# Mutational analysis of a minibinder against an MJ1316 domain

A histidine at the end of a short helix marked the binding site, flanked by leucines, arginines and a loop carrying aspartate and proline. The target was the MJ1316 RNA cyclic group end recognition domain-containing protein from Methanomicrobiales, and the binder was a helical design of 79 residues. All structures and binding effects described here were computed, not measured.

Target sequence: MRTSQALLLRYRHDPSFEFSRVLVTYVDRGAPGDLSSVGGGEIVRLGPGFFDVLREERAVTVPYHRIRRISYDGVVVWEKE

Starting binder: DYARQVFENLKEFFEMVAEEFSDEDKERLEQKIRQIQSLLEQGKEAEAKAILQQFFEELFSAVMKIAEYEDEEDEEENQ

In silico complex, binder last:
């Protein structure tokens, strides 16, 4: 399991955190700068090697290894070089 | 009610990470979960709450150690 996945699972299940305050930035080909961001409220599933994001009424699957940054409540908590 | 809510969150988290552990470690962790459930059923909520918070932190810490080790191996191969 990657640290990015473990952090997301912590923020999802630990009652001291609010998952809707999570922001995930990931590689997204075709987006401006090849990056996209989604809030915790748009993440519909944390799977075994991927997470599912709701975009325009459809789920899009993103592997955890594409995550570049995670922030919580506006503060960066994890970042890939 | 807070203790029961935390216990449900703990069980859900454990289900998502259980496959990271050996069958032996998984069984030990499940026995701990059953201990907590028994305390809640006996109405011993304060005892259950103390164990819950400690166990949640220990479980997450163990998962993070596994994840950090795997991340370090991936980085070395990508250089």
């Amino acid at each position: 399991m990657r640290t990015s996945q473990a952090l997301l699972l912590r923020y999802r299940h630990d009652p001291s955190f609010e998952f809707s305050r999570v922001l995930v930035t990931y590689v997204d080909r075709g987006a401006p700068g090849d990056l996209s961001s989604v809030g915790g409220g748009e993440i519909v599933r944390l799977g075994p090697g991927f997470f599912d994001v709701l975009r325009e009424e459809r789920a899009v699957t993103v592997p955890y290894h594409r995550i570049r940054r995670i922030s919580y409540d506006g503060v960066v908590v994890w970042e890939k070089e | 009610d807070y203790a029961r809510q935390v216990f449900e969150n703990l069980k859900e988290f454990f289900e998502m990470v259980a496959e990271e552990f050996s069958d032996e470690d998984k069984e030990r962790l499940e026995q701990k979960i059953r201990q907590i459930q028994s305390l809640l059923e006996q109405g011993k909520e304060a005892e259950a709450k103390a164990i819950l918070q400690q166990f949640f932190e220990e479980l997450f810490s163990a998962v993070m150690k596994i994840a950090e080790y795997e991340d370090e191996e991936d980085e070395e191969e990508n250089q």

Binder helices 1 and 3 faced the target, from its M1 to the loop beyond that histidine, H13. Each variant was built on and compared with the reference, the best design at that point. Target residues are labelled as such below; all others belong to the binder.

## 1. E12Q, F13Q, E20K

These helix 1 mutations greatly reduced predicted binding. E12 had contacted target H13, F13 target L9 and H13, and E20 had hydrogen-bonded to the backbone of target M1. The variant could not be placed reliably, leaving the cause unresolved.

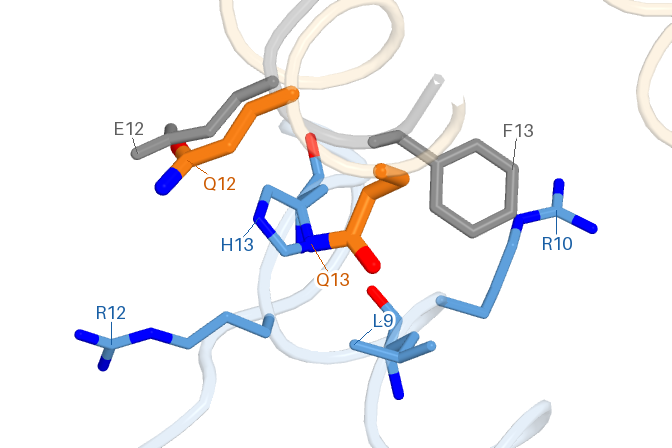
F13Q and E12Q overlaid on the earlier pose near target L9 and H13, with old side chains gray, new ones orange and target residues blue. Each close-up shows one of several predicted models, with close polar atoms joined by dashes; only those that persist from model to model count as bonds in the text.

## 2. E12M, F13I, A67S

Predicted binding was sharply reduced by this combination. It altered two contacts with target H13 and put a hydroxyl where A67, in helix 3, had met target R2 and T3. No dependable pose emerged to show which change mattered.

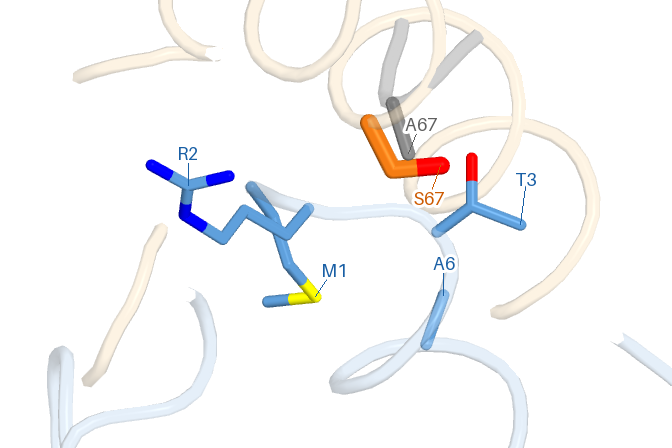
A67S beside target M1, R2, T3 and A6.

## 3. F56L, D71K

This pair left predicted binding essentially unchanged. In helix 3, leucine contacted target D14 and P15 instead of H13 and D14. In the terminal loop, lysine lost the aspartate's hydrogen bonds to target T3. New contacts of V63 with target A6 and I66 with target M1 may have compensated.

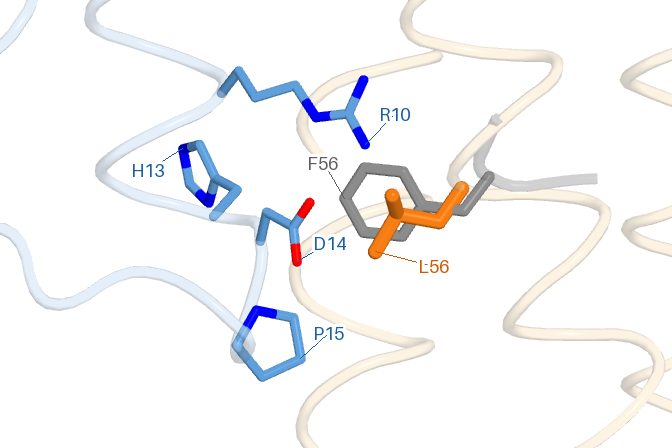
F56L with target H13, D14 and P15.

## 4. F13L, M16F, Q31S

With these mutations, predicted binding was about the same. L13 kept the contacts with target L9 and H13, suggesting that a ring was dispensable there. Residue 16 shifted from target L9 to target G47 and P48, while residue 31, in helix 2, stayed outside the interface.

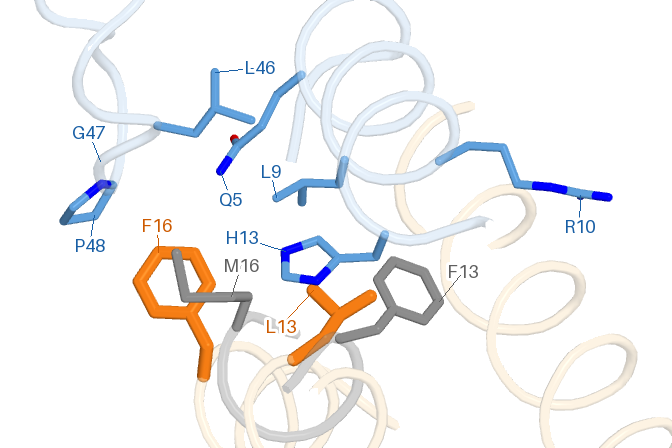
M16F and F13L near target L9, H13, G47 and P48.

## 5. M16L, M64F, D71E

Predicted binding improved, and this variant became the reference. L16 still lay against target L9, and F64 against target T3. The longer E71 preserved the hydrogen bonds to target T3, although D74 lost its salt bridge to target R2. Such similar contacts did not explain the gain.

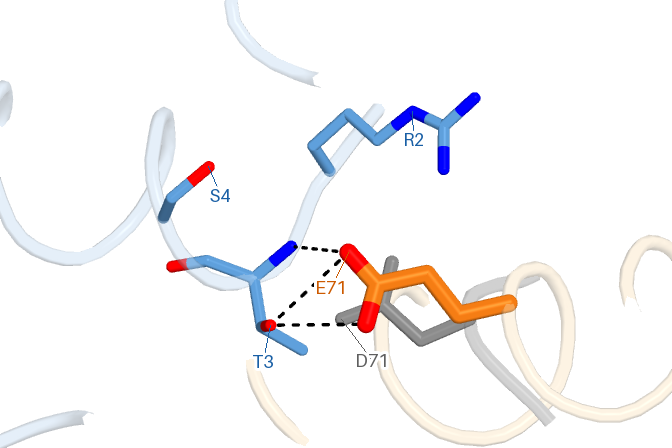
D71E beside target R2, T3 and S4.

## 6. Q5R, F13A, F56K

These mutations improved predicted binding and were carried forward. Where F56 had rested against target H13 and D14, lysine formed a salt bridge with target D14 and a hydrogen bond to target S16. A positive charge plausibly suited this acidic loop, though it was not tested alone. A13 still reached target L9 and H13, and R5 made no lasting contact. F60 shifted from target A6 and L7 toward target L9 and D14.

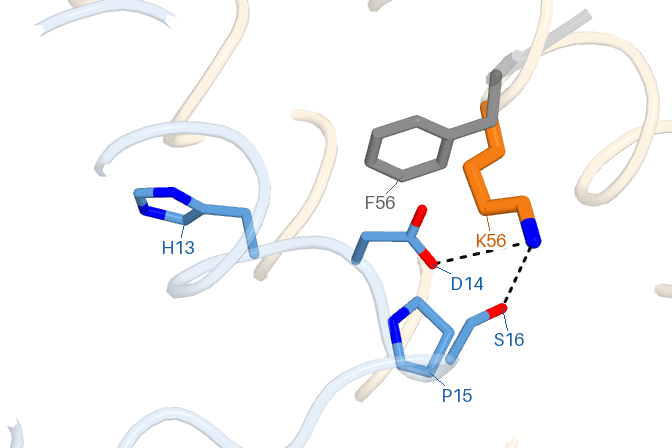
F56K with target H13, D14, P15 and S16.

## 7. N9A, F60Y, A67I

A large reduction in predicted binding followed these mutations. N9 and A67 had only grazed the target, whereas F60, in helix 3, had nestled against target L9, R10 and D14. An added hydroxyl there, or extra bulk at position 67, may have fitted poorly, but the variant's pose was too uncertain to tell.

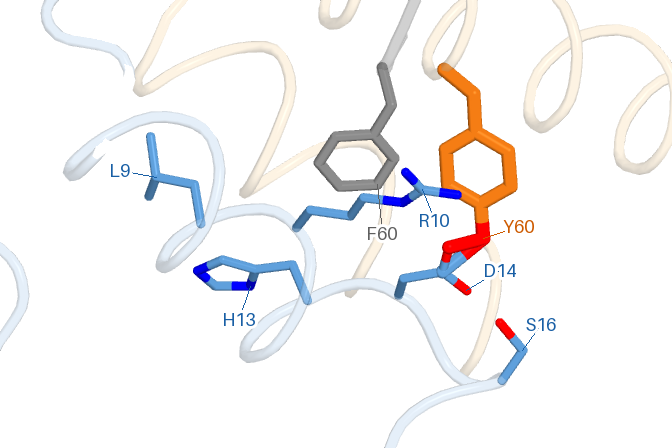
F60Y among target L9, R10, H13 and D14.

## 8. E57K, F60I, F64W

Together, these helix 3 mutations strongly reduced predicted binding. They put a positive charge near target R10, removed the ring at position 60, and enlarged the side chain that had covered target A6, L7 and R10. Repulsion and poor fit were both plausible, with no reliable complex to distinguish them.

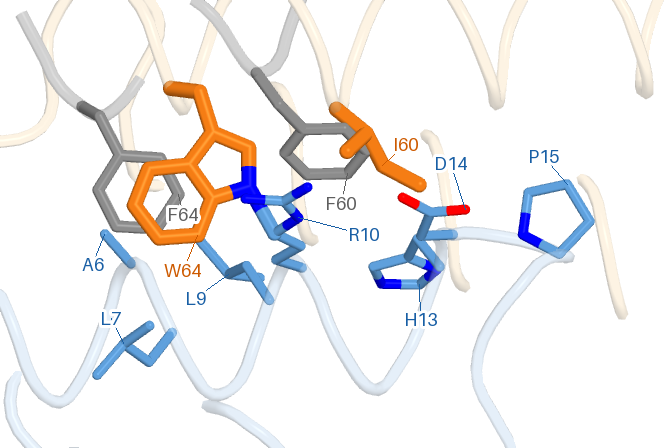
F60I and F64W near target A6, L7, L9 and R10.

## 9. K56N, F60D, E71L

This variant's predicted binding was far below that of the reference, and its placement was uncertain. N56 lacked the charge that had paired with target D14, and the L71 side chain could not hydrogen-bond to target T3. D60 introduced an acid near target L9 and D14, probably an unfavorable setting.

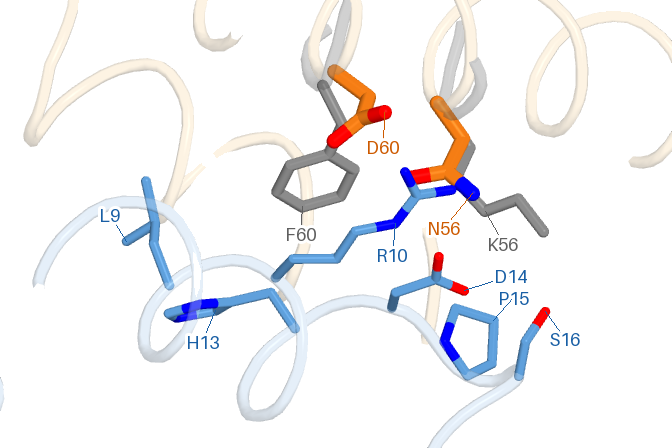
F60D and K56N overlaid on the earlier pose near target L9, R10, D14 and S16.

## 10. K56L, F60M, E71D

Predicted binding was reduced in this variant. L56 still touched target D14 but lost the salt bridge, along with the hydrogen bond to target S16. M60 kept only target R10 of the ring's former partners, while D71 retained a hydrogen bond to target T3. The losses at positions 56 and 60 seemed the likelier causes.

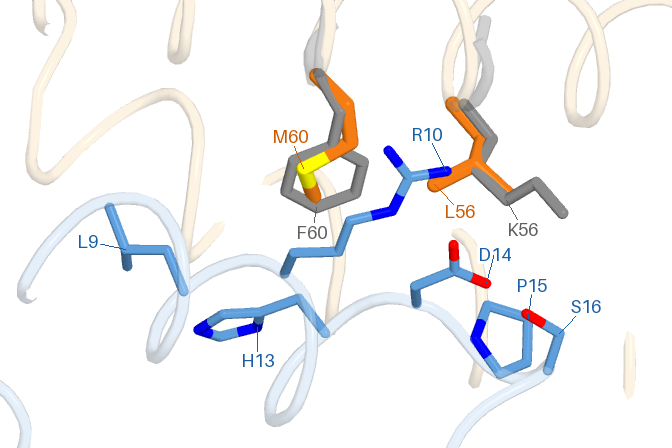
F60M and K56L with target L9, R10, D14 and S16.

## 11. Y2V, F60Q, I66W

These changes reduced predicted binding severely. Y2 had only brushed target P15, and I66 had contacted target M1. Polar glutamine may have replaced the F60 ring poorly beside target L9, but without a trustworthy pose the other mutations, including the bulky tryptophan, could not be excluded.

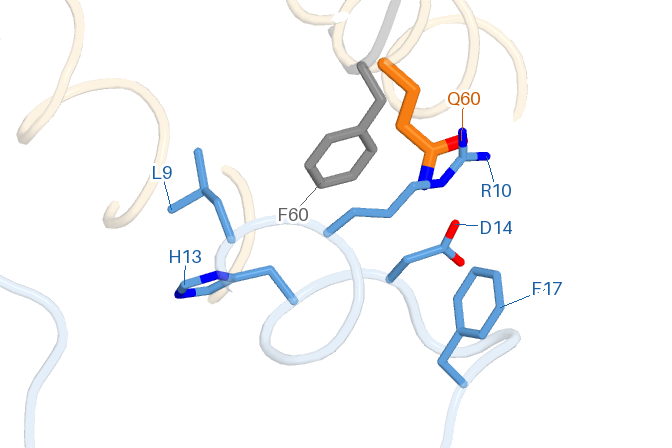
F60Q overlaid on the earlier pose near target L9, R10, H13 and D14.

## 12. N9S, V63I, E70S

This set improved predicted binding and gave a new reference. N9 had scarcely reached target H13, whereas the shorter serine hydrogen-bonded to it through both backbone and side chain, a possible source of the gain. I63 kept target M1 and A6 but lost target L9, and S70 preserved the hydrogen bond to the backbone of target M1. Elsewhere, K56 lost its bond to target S16.

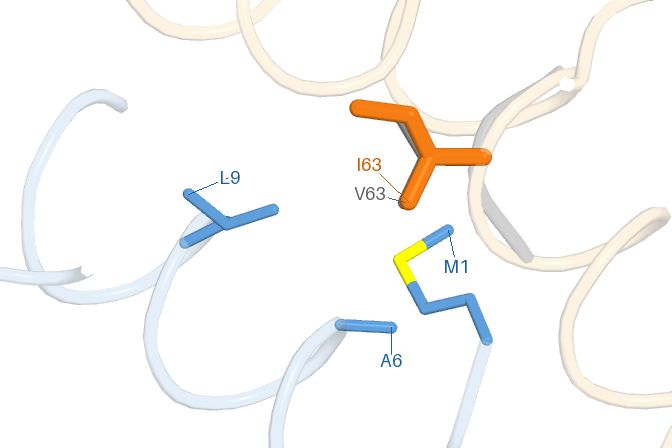
V63I beside target M1, A6 and L9.

## 13. V17I, F60Y, E71D

Predicted binding was greatly reduced by these mutations. I17 added target L9 to its contact with target M1, and D71 kept the hydrogen bonds to target T3 but lost touch with target R2. Y60 lost target L9, and the salt bridge from E57 to target R10 disappeared. As in variant 7, the tyrosine hydroxyl may have disturbed the ring's fit.

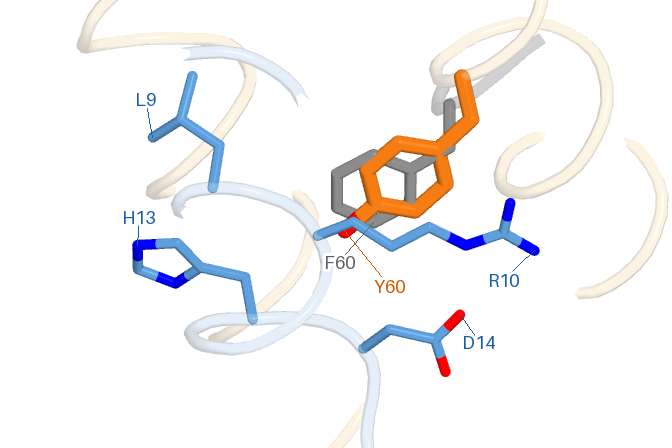
F60Y with target L9, R10, H13 and D14.

## 14. Y2R, L16P, F64L

This combination brought a steep reduction in predicted binding. None of the new residues held a steady contact, whereas L16 had lain against target G47 and P48, and F64 against target A6, L7 and R10. Proline probably distorted helix 1, and leucine may have been too short at position 64.

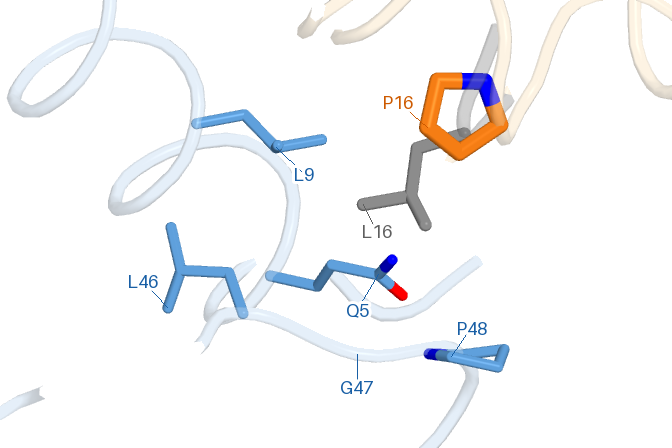
L16P near target L9, L46, G47 and P48.

## 15. D1S, I66A

Predicted binding improved with this pair, and both mutations were kept. Residue 1 remained off the interface. Alanine at position 66 largely withdrew from target M1, which A67 now contacted, and L10 gained a contact with target H13. The smaller side chain may have let the helices settle differently.

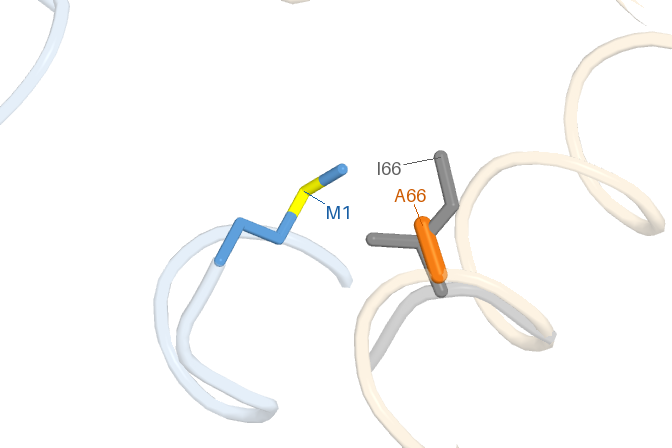
I66A beside target M1.

## 16. D25V, L52G, Y69E

These mutations made little difference to predicted binding and were not retained. The positions, in helices 2 and 3, had no persistent target contact before or after, although F60 lost its contact with target D14.

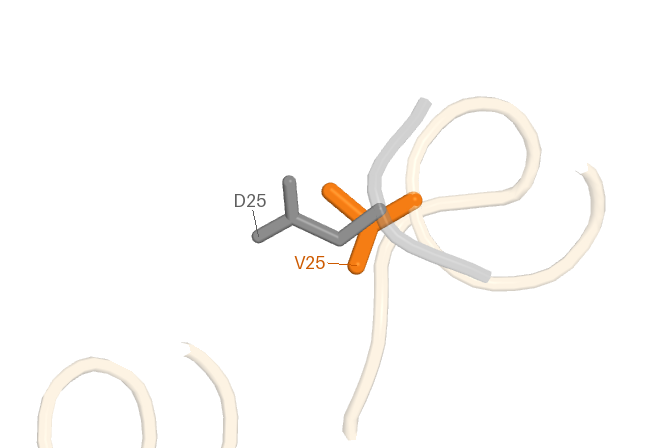
D25V, with no target residue close enough to be drawn.

## 17. I36T, Q54K, Y69E

Predicted binding was effectively unchanged, so the reference stood. These positions also lay outside the interface. E57 lost its salt bridge to target R10, perhaps offset by K56 no longer sitting near that like charge.

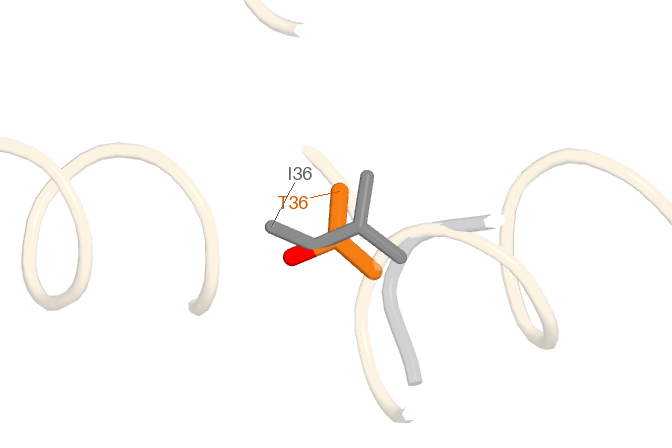
I36T, with no target residue near enough to show.

## Final design and what the predictions favored

Variant 15 was the best overall, with predicted binding greatly improved over the start and a confidently modelled interface. It carried D1S, Q5R, N9S, F13A, M16L, F56K, V63I, M64F, I66A, E70S and D71E.

Final binder: SYARRVFESLKEAFELVAEEFSDEDKERLEQKIRQIQSLLEQGKEAEAKAILQQFKEELFSAIFKAAEYSEEEDEEENQ

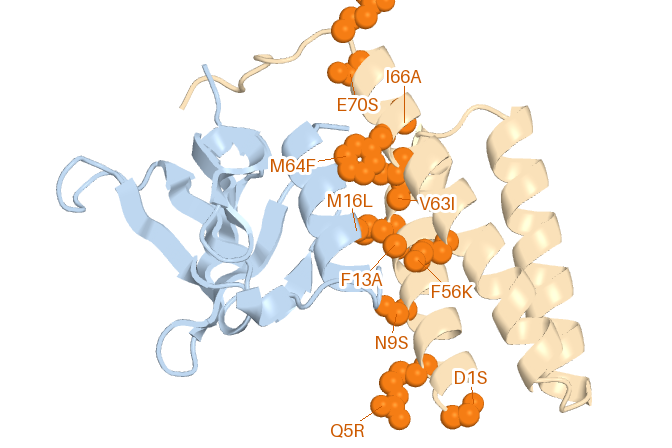
The final complex, with the target pale blue, the binder pale orange and side chains that differ from the start as orange spheres.

Because mutations always came in groups, the preferences at single positions remained inferences. The predictions favored a hydrophobic core to the interface, with F60 against target L9, R10 and D14, and F64 against target A6, L7 and R10. Aliphatic residues surrounded it: V6 at target P15, L16 at target G47 and P48, and V17, I63 and A67 at target M1.

Target H13 was best served by a small hydrogen-bonding residue, S9, supported by L10, E12 and A13. Complementary charges, K56 for target D14 and E57 for target R10, completed the interface along with a hydrogen bond from E20 to the backbone of target M1. Alanine sufficed at positions 13 and 66, and variants altered only outside the interface changed little.

The predictions argued against proline within helix 1 and, most consistently, against replacing F60. Every variant with tyrosine, isoleucine, methionine, aspartate or glutamine at that position had reduced predicted binding.